# Side-chain replacements in a nanobody designed against a clostridial DUF3783 domain-containing protein

Target, a DUF3783 domain-containing protein from Clostridia: MMLENNKCILAYGLSDLELEKLRELKFKVIEVTPEMCEMTLNDILSGIRLNVINGNPIKEKAIIYNNFLEFEMSDVIRETRSIVKKGVLAMVTPTSINWKFNYLIKHLIEEREWYLKNRKE

Starting nanobody (VHH): QLQLVESGGGLVQAGGSMRLSCAASGSITGFVYGWHRQAPGKQRELVAAIYGDYTYYDDSVKGRFTISRDNTKNTVYLQMNSLKVEDTAVYYCARESLSLDLLPDYWGQGTQVTVSS

Predicted complex (target, then binder):
């Protein structure tokens, strides 16, 4: 039996409708605002908030999964992608938990750009 | 296609030091690299990771192991000091993809580290 106590989804750059639909799923959703993007993932997950004006927010949608088990990932990705069709997806990991949120999103965009440049038919 | 080749493993006495190298066939700039290890009968575990200024270390190796890189040589290193018998494992270098639905991880073939008492 799986416990859901620490599961959550960090959501950035979504429309109000997308956020509403995402919250109808059985998971806790934490909205990451432009003012929070200089926080680490760990600070965001701990409920700490910065009040930093962000005049140039990254224009990207992001869904970051926290504390989901490996066997759950296919289903949760499918459910969230049915709502949010564009954007980058990642998990919170030991590697990334202390990265700034901006830094993670920029990196995920760079991985997508690398993938697109190196894709051959 | 990215290729990763580990070297530097071998036999070492407990308390000793060893440096592992991971040579990549292309640029390592802009990617996450990690060292993983797998002891006999155990699951593979992340030991250390590096990306830009960020590093991660498993609690079992903090203070003893140091991950580093040389972007001009496309090489990632793991300096292992104060080695213990429980550090005995095959050590794997990996380029880790953080994106969930785009790229696989890329793995080397591994290098054996054996720490004798």
């Amino acid at each position: 039996m799986m416990l859901e106590n620490n599961k959550c989804i960090l959501a950035y750059g979504l429309s109000d409708l997308e956020l509403e639909k995402l919250r109808e799923l059985k998971f806790k959703v934490i909205e990451v605002t432009p003012e929070m993007c200089e926080m680490t993932l760990n600070d965001i997950l701990s409920g700490i908030r910065l009040n930093v004006i962000n005049g140039n927010p990254i224009k990207e949608k992001a869904i970051i999964y926290n504390n989901f088990l490996e066997f759950e990932m296919s289903d949760v990705i499918r459910e969230t992608r049915s709502i949010v069709k564009k954007g980058v997806l990642a998990m919170v990991t030991p590697t990334s938990i202390n990265w700034k949120f901006n830094y993670l999103i920029k990196h995920l965009i760079e991985e997508r750009e690398w993938y697109l440049k190196n894709r051959k038919e | 296609q990215l290729q990763l080749v580990e070297s530097g493993g071998g036999l070492v006495q407990a308390g000793g030091s060893m440096r592992l190298s991971c040579a990549a066939s292309g640029s390592i700039t802009g990617f996450v690299y990690g060292w993983h290890r797998q002891a006999p009968g155990k699951q593979r575990e992340l030991v250390a990771a590096i990306y830009g200024d960020y590093t991660y270390y498993d609690d079992s190796v903090k203070g003893r192991f140091t991950i580093s890189r040389d972007n001009t040589k496309n090489t990632v290193y793991l300096q292992m000091n104060s080695l213990k018998v429980e550090d005995t494992a095959v050590y794997y270098c990996a380029r880790e993809s953080l994106s969930l639905d785009l790229l696989p991880d890329y793995w080397g073939q591994g290098t054996q580290v054996t720490v004798s008492s």

The site comprised a target helix running through Tyr103, His107, Glu111, Trp114 and Tyr115, a loop bearing Pro94, Thr95 and Trp99, and a hydrophobic patch formed by Tyr65, Ile77 and the Leu89–Met91 strand, with Arg81 nearby. Both chains are numbered sequentially, without an antibody numbering scheme. All structures and outcomes were computed, and none was confirmed by experiment.

Each candidate was built on and compared with the template, the best design at that point, and its replacements were kept only if predicted affinity rose. Replaced residues always belong to the binder, and the partners they contact belong to the target.

(1) Tyr51Phe/Leu102Tyr. In the starting design, CDR2 Tyr51 lay against Trp99, Tyr103 and His107 and hydrogen-bonded to His107, while CDR3 Leu102 touched Arg112 and Tyr115. Predicted affinity fell sharply. Phe51 lost the hydrogen bond and the Tyr103 contact, Tyr102 kept both partners, and binder Ser99 lost its side-chain bond to Glu111. The missing hydroxyl at position 51 was a plausible cause.

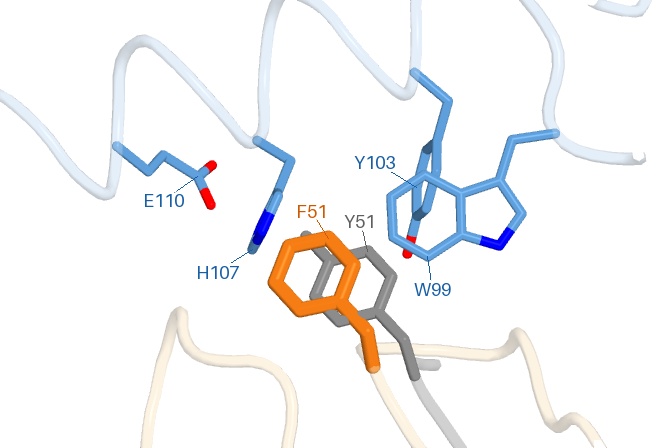
Tyr51Phe, with the old side chain in gray, the new one in orange, and target Trp99, Tyr103, His107 and Glu110 in blue. These views use one predicted model apiece and draw its polar contacts as dashes; only those that persist from model to model count as bonds in the text.

(2) Phe31Val/Tyr56Asn. CDR1 Phe31 rested on Trp114, and CDR2 Tyr56 on Pro94. The pair was predicted to destabilize the complex severely, and no reliable binding pose emerged. Aromatic rings offer broad surfaces to tryptophan and proline, which the smaller side chains probably could not supply.

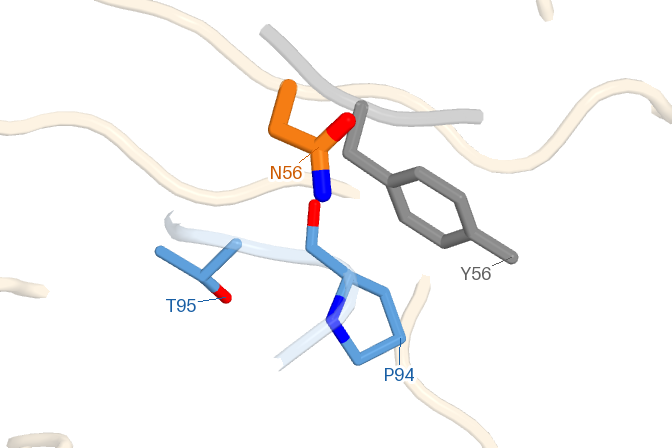
Tyr56Asn beside target Pro94 and Thr95.

(3) Ser99Gly/Tyr106Ser. In CDR3, Ser99 hydrogen-bonded to Glu111 through both backbone and side chain, whereas Tyr106 only grazed Trp114. Predicted affinity fell. Gly99 retained just the backbone bond, and Ser106 made no persistent contact. Glycine may have loosened the loop, although removing the Tyr106 ring could also have contributed.

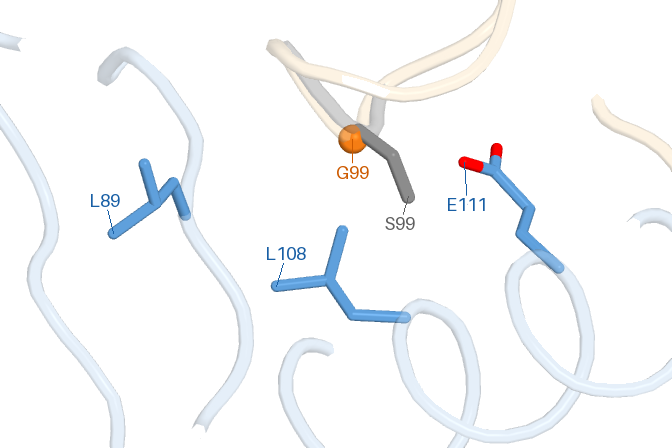
Ser99Gly with target Leu89, Leu108 and Glu111.

(4) Ala49Gln/Leu103Gln. CDR2 Ala49 touched Thr95, and CDR3 Leu103 lay across Glu111, Trp114 and Tyr115. These replacements were predicted to destabilize the complex. Gln49 hydrogen-bonded to Thr95, Gln103 contacted only Tyr115, and binder Ser97 gained a bond to Glu111. The new bonds perhaps failed to repay the cost of drawing polar amides out of water.

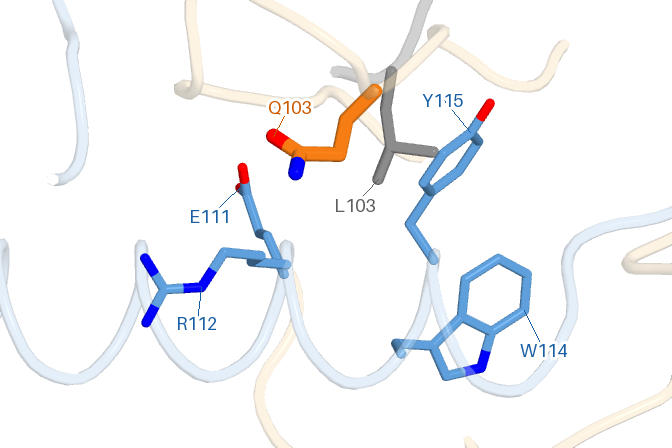
Leu103Gln with target Glu111, Arg112, Trp114 and Tyr115.

(5) Phe31Leu/Leu100Ile. Phe31 contacted Trp114, while CDR3 Leu100 sat among Tyr65, Ile77, Leu89, Ala90 and Met91, its backbone hydrogen-bonded to that of Leu89. A large fall in predicted affinity followed. Both new residues kept these partners and binder Glu96 reached Thr95, so the contacts did not explain the result. Side-chain shape may have mattered, since isoleucine branches nearer the backbone than leucine, and leucine lacks phenylalanine's flat face.

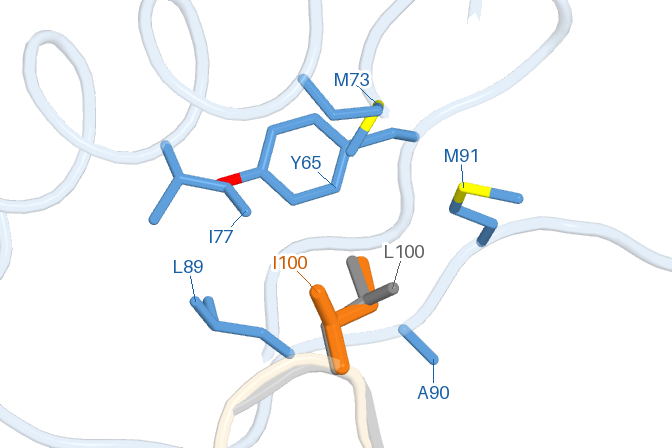
Leu100Ile among target Tyr65, Ile77, Leu89, Ala90 and Met91.

(6) Arg95Ile/Leu98Ile. In CDR3, Arg95 leaned on Trp114, and Leu98 touched Trp99 and His107 while its backbone bonded to Glu111. Predicted affinity fell steeply, and the binder could not be placed with confidence. Two β-branched residues may have disfavored the loop's binding conformation.

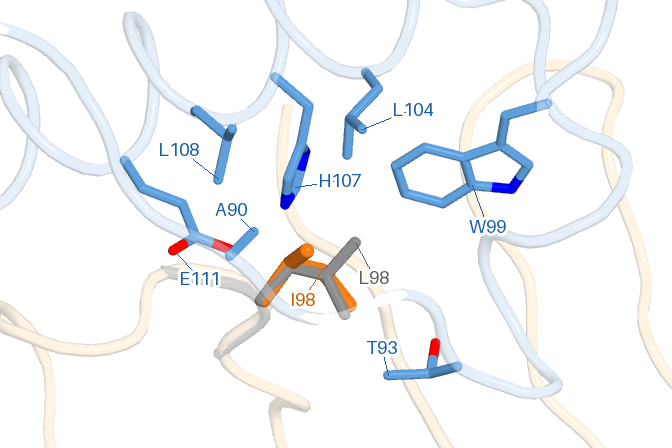
Leu98Ile with target Trp99, Leu104, His107, Leu108 and Glu111.

(7) Arg95Met/Ser97Lys. Arg95 lay against Trp114, and CDR3 Ser97 scarcely reached Glu111. Strong destabilization of the complex was predicted. Met95 still touched Trp114, and Lys97 remained at the fringe of Glu111 without forming a salt bridge. The contacts offered no clear explanation.

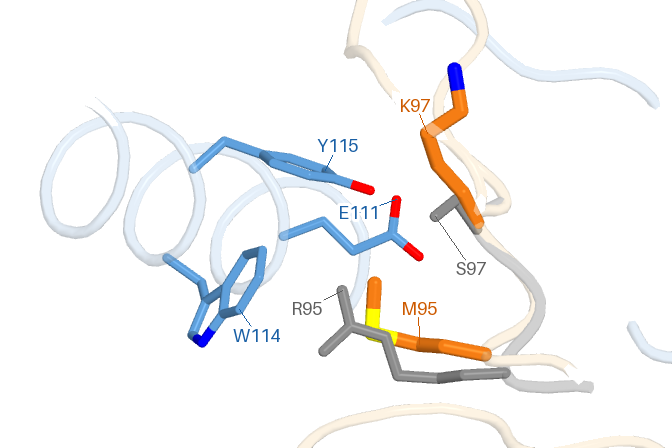
Arg95Met/Ser97Lys near target Glu111, Trp114 and Tyr115.

(8) Leu98Arg/Asp101Phe. The Leu98 side chain met Trp99 and His107, while CDR3 Asp101 formed a salt bridge with Arg81 and touched Leu89. The combination was predicted to destabilize the complex greatly. No dependable pose was obtained, possibly because a charge had entered a largely nonpolar site while target Arg81 lost its acidic partner.

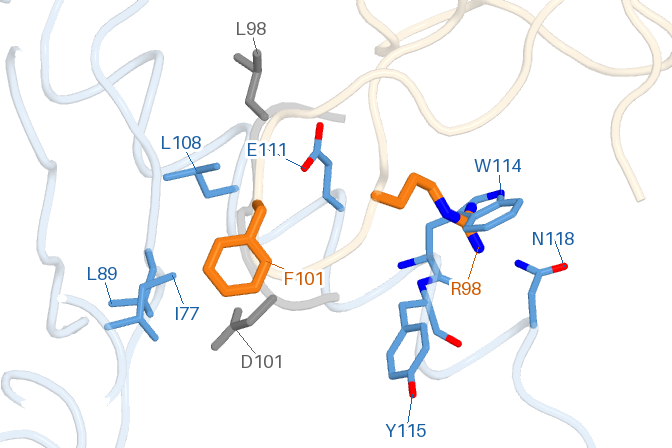
Leu98Arg/Asp101Phe laid onto the template's pose, with target Ile77, Leu89, Leu108, Glu111 and Tyr115.

(9) Ser97Asp/Leu98Ile. Ser97 made marginal contact with Glu111, and Leu98 rested against Trp99 and His107. Predicted affinity fell markedly. Asp97 pressed against the like-charged Glu111, Ile98 exchanged Trp99 for Leu108, and binder Tyr51 lost its bond to His107. Charge repulsion and displaced packing were both likely contributors.

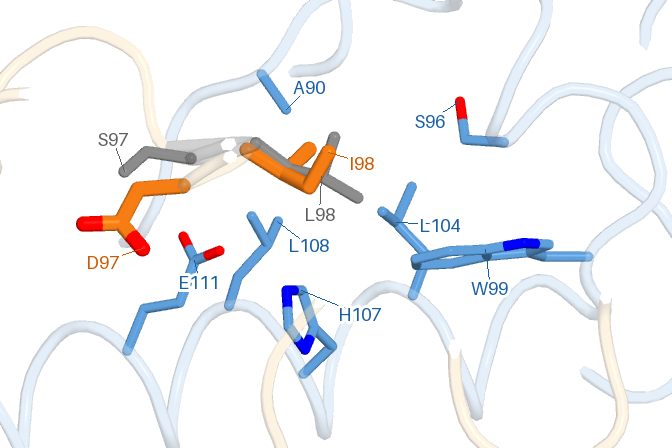
Ser97Asp/Leu98Ile with target Trp99, His107, Leu108 and Glu111.

(10) Leu102Tyr/Leu103Gly. Leu102 touched Arg112 and Tyr115, and Leu103 covered Glu111, Trp114 and Tyr115. Predicted affinity rose, and this candidate became the template. Tyr102 added Leu116 to its partners, while Gly103 merely brushed Tyr115. Binder Arg95 now hydrogen-bonded to Tyr115, and binder Ser97 touched that residue and bonded to Glu111, as the Ser99 side chain ceased to. Removing the leucine at 103 may have let CDR3 settle differently against the helix. Tyr102 had also been present in candidate 1, so it did not ensure a gain by itself.

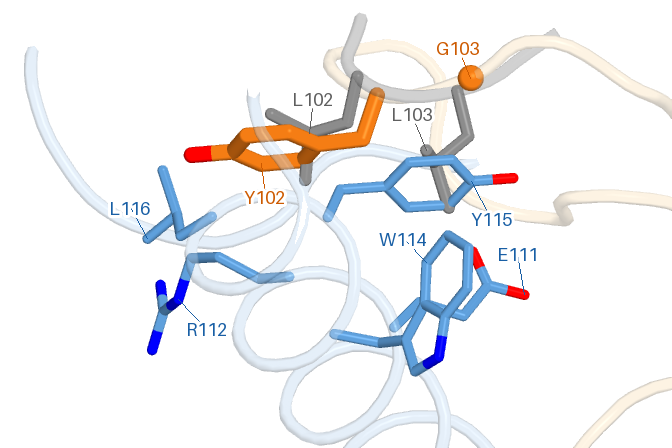
Leu102Tyr/Leu103Gly with target Glu111, Arg112, Trp114, Tyr115 and Leu116.

(11) Leu98Trp/Leu100Met. Leu98 adjoined Trp99 and His107, and Leu100 occupied the hydrophobic patch. Predicted affinity fell far below the template's, with no trustworthy pose. The bulky indole may not have fitted, and flexible methionine may have filled the patch less snugly.

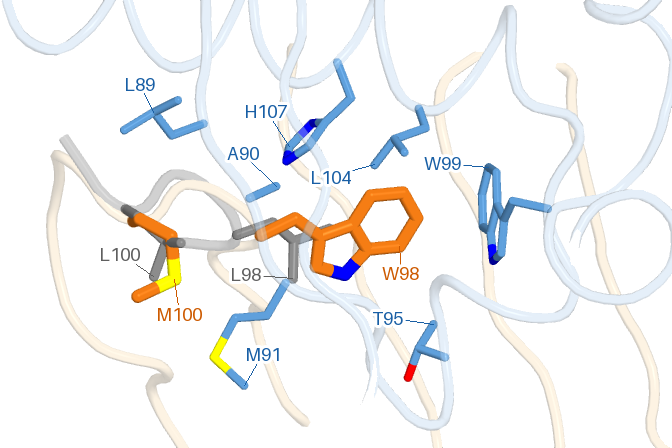
Leu98Trp/Leu100Met with target Leu89, Met91, Trp99 and His107.

(12) Tyr54Ile/Pro104Gly. CDR2 Tyr54 contacted Trp99 and Tyr103 and bonded to the Lys100 backbone, while the backbone of CDR3 Pro104 bonded to Tyr115. The replacements were predicted to destabilize the complex. Ile54 kept only Tyr103, and Gly104 had no lasting contact. Binder Arg95 and Ser97 lost their interactions with Tyr115, and Tyr102 left Leu116, although binder Glu96 gained a bond to Thr95. A smaller CDR2 surface and a more flexible CDR3 could each have been responsible.

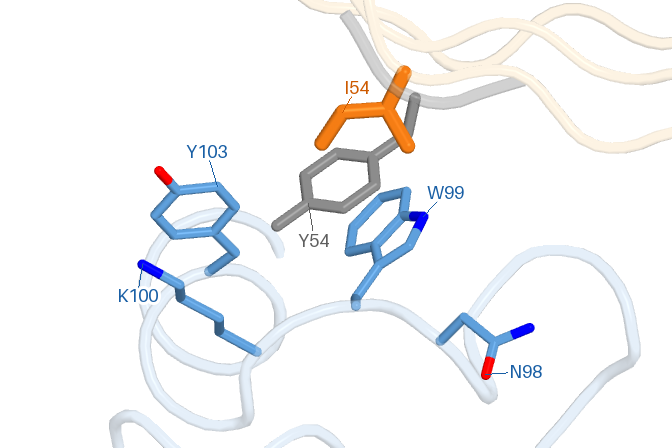
Tyr54Ile beside target Asn98, Trp99, Lys100 and Tyr103.

(13) Ser97Tyr/Tyr102Gln. Ser97 bonded to Glu111 and touched Tyr115, and Tyr102 spanned Arg112, Tyr115 and Leu116. There was a fall in predicted affinity. Tyr97 met Glu111 and Trp114 and bonded to the Glu111 backbone, while Gln102 no longer reached Leu116. Binder Ser99 regained its side-chain bond to Glu111, but Arg95 and Pro104 lost their bonds to Tyr115, suggesting a disturbed fit around that target tyrosine.

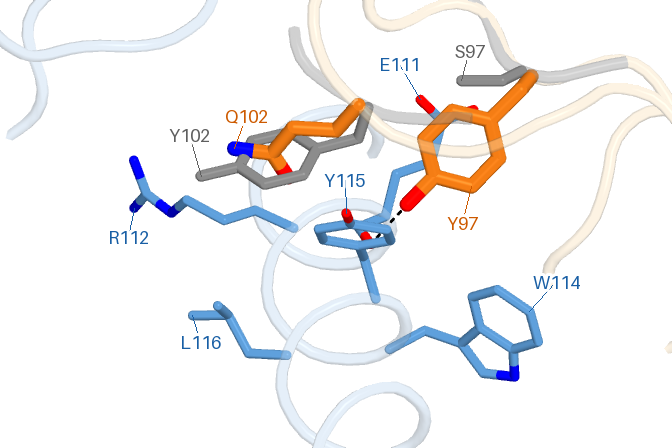
Ser97Tyr/Tyr102Gln with target Glu111, Arg112, Trp114, Tyr115 and Leu116.

(14) Ser99Arg/Tyr102Gln. Ser99 held Glu111 through a backbone hydrogen bond, and Tyr102 lay along Arg112, Tyr115 and Leu116. The complex was predicted to be strongly destabilized. Arg99 touched Glu111 and Tyr115 without that bond, and Gln102 only skimmed Lys120. Binder Asp105 gained a bond to Tyr115, but Arg95 and Ser97 lost their interactions there, and Tyr51 its bond to His107. Accommodating the long arginine may have displaced the loop, despite its complementary charge.

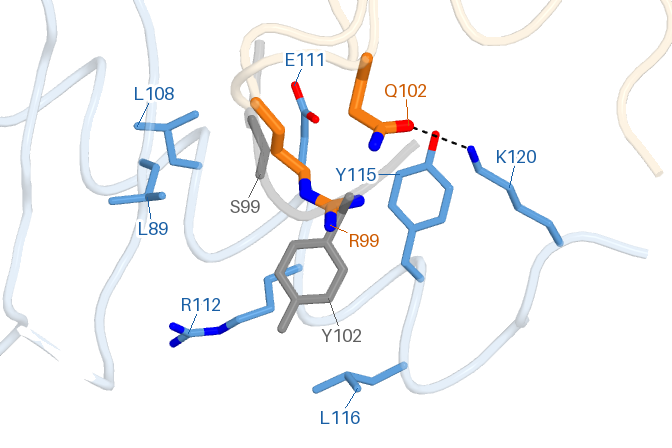
Ser99Arg/Tyr102Gln with target Glu111, Arg112, Tyr115, Leu116 and Lys120.

(15) Leu98Ile/Leu100Tyr. Leu98 contacted Trp99 and His107, and Leu100 nestled between Tyr65, Ile77 and the Leu89–Met91 strand. Predicted affinity fell substantially. Ile98 again traded Trp99 for Leu108, while Tyr100 kept the backbone bond but left Tyr65 and Ala90 for Met73. Binder Tyr106 replaced Ser97 against Tyr115, and Tyr102 lost Leu116. The patch may have been too confined for tyrosine, although Ile98 could equally have caused the loss.

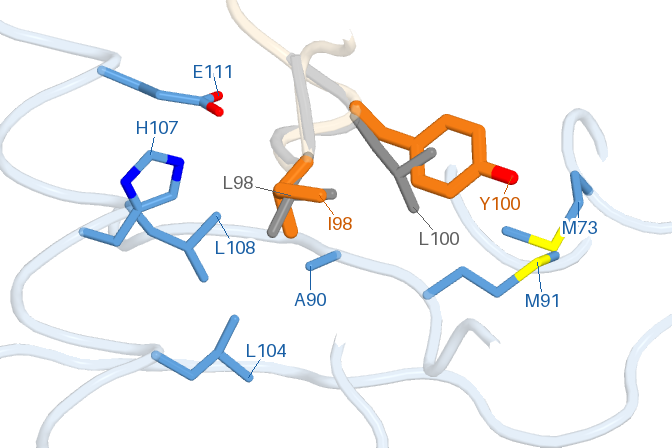
Leu98Ile/Leu100Tyr with target Met73, Ala90, Met91, His107 and Leu108.

(16) Ser99Met/Leu100Ile. The Ser99 backbone bonded to Glu111, and Leu100 filled the hydrophobic patch. This pair was predicted to destabilize the complex considerably. Met99 touched Val88, Leu108, Glu111 and Arg112 but lost the backbone bond, whereas Ile100 retained leucine's partners. Binder Val32 and Ser97 parted from His107 and Tyr115, respectively. The added nonpolar contact apparently could not offset the lost bond, the altered branching at position 100, or both.

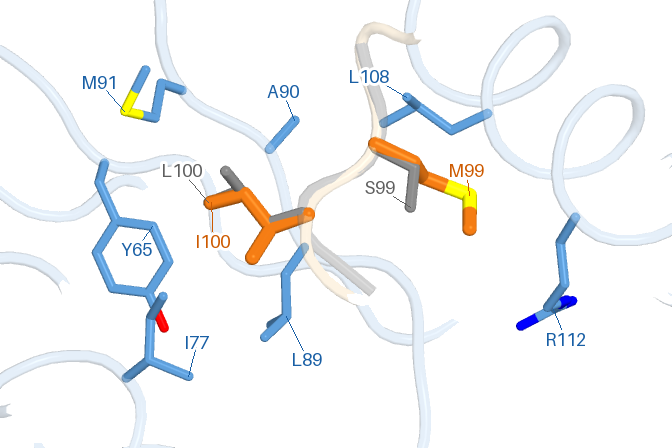
Ser99Met/Leu100Ile with target Tyr65, Ile77, Leu89, Leu108 and Arg112.

(17) Gly30Val/Ser99Asn. CDR1 Gly30 hardly reached His107, and Ser99 made its backbone bond to Glu111. The replacements were predicted to stabilize the complex, and both entered the template. Val30 lay against Glu110 and Trp114. Asn99 kept the backbone bond, packed against Glu111 and added a hydrogen bond to the Leu108 backbone. Binder Phe31 gained Glu111 and Tyr115, and Val32 exchanged His107 for Thr95, while Tyr54 lost its bond to Lys100 and Arg95 left Trp114. Broader CDR1 packing and a short amide able to reach the helix backbone may both have helped, but their effects were not separated.

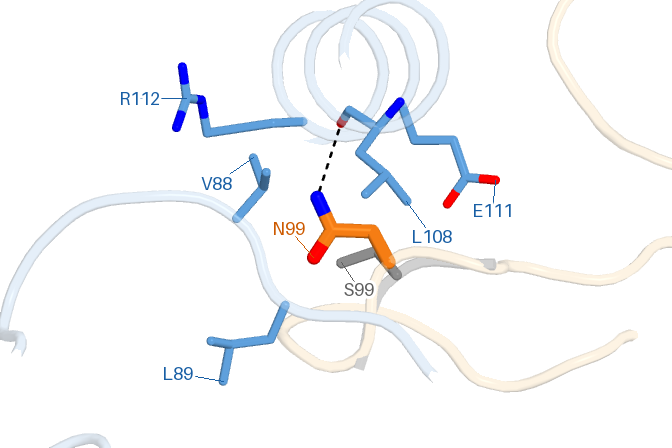
Ser99Asn with target Val88, Leu89, Leu108, Glu111 and Arg112.

(18) Asp101Gln/Tyr102Trp. Asp101 formed the salt bridge with Arg81, and Tyr102 in this template touched Arg112 and Tyr115. Predicted affinity fell sharply. Gln101 hydrogen-bonded to Arg81 and touched Leu89, and Trp102 kept both partners. Binder Ala49 and Tyr56 left Thr95 as Glu96 bonded to it, and Ser97 switched its bond from Tyr115 to Glu111. A neutral amide was probably a poor substitute for the charged aspartate, although the larger ring may also have shifted the binder.

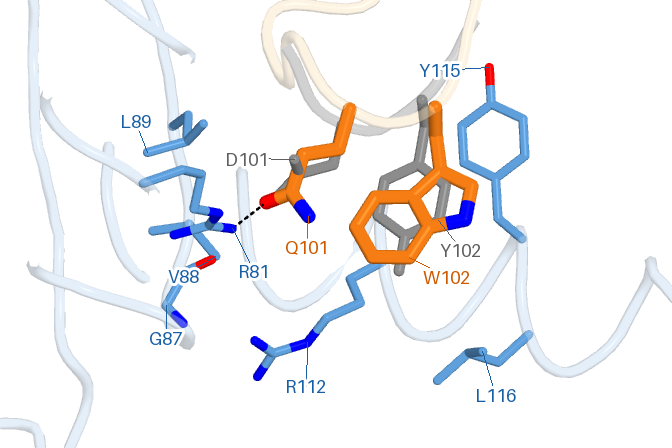
Asp101Gln/Tyr102Trp with target Arg81, Leu89, Arg112 and Tyr115.

The best design was candidate 17, which carried Gly30Val/Ser99Asn/Leu102Tyr/Leu103Gly. Its interface was modelled with confidence, and its predicted affinity was far above that of the starting nanobody.

Final sequence: QLQLVESGGGLVQAGGSMRLSCAASGSITVFVYGWHRQAPGKQRELVAAIYGDYTYYDDSVKGRFTISRDNTKNTVYLQMNSLKVEDTAVYYCARESLNLDYGPDYWGQGTQVTVSS

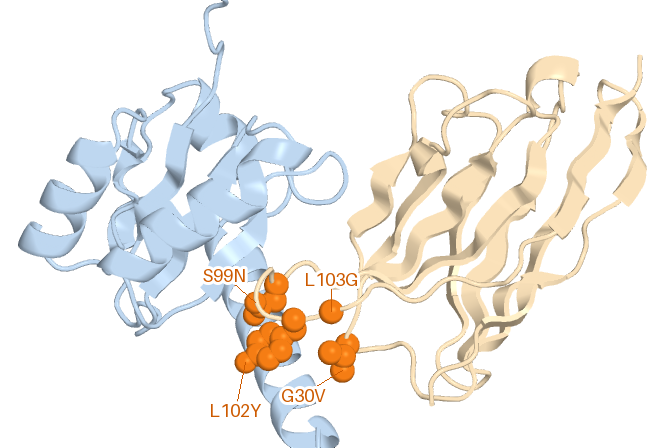
The final complex, with the target in pale blue, the binder in pale orange, and side chains that differ from the start as orange spheres.

Overall, the predictions favored a binder anchored through CDR3, with Leu98 against target Trp99 and His107, Leu100 in the hydrophobic patch and backbone-paired with target Leu89, and Asp101 opposite target Arg81. Along the target helix, they favored small polar residues at binder positions 97 and 99, Arg95 bonded to target Tyr115, and Tyr102 combined with Gly103. In CDR1, Val30 and Phe31 supplied nonpolar surface for target Trp114. In CDR2, Tyr51, Tyr54 and Tyr56 covered the target loop and adjoining helix, with Tyr51 hydrogen-bonding to target His107 and Glu110.

Because replacements were made in pairs, preferences at single positions remain inferences. The predictions disfavored candidates that put β-branched or larger residues at binder positions 98 and 100, charged or bulky residues at 97, or glycine or long side chains at 99. They also disfavored those that removed the charge at 95 or 101, the hydroxyl at 51, the proline at 104, or the aromatic rings at 31, 54 and 56.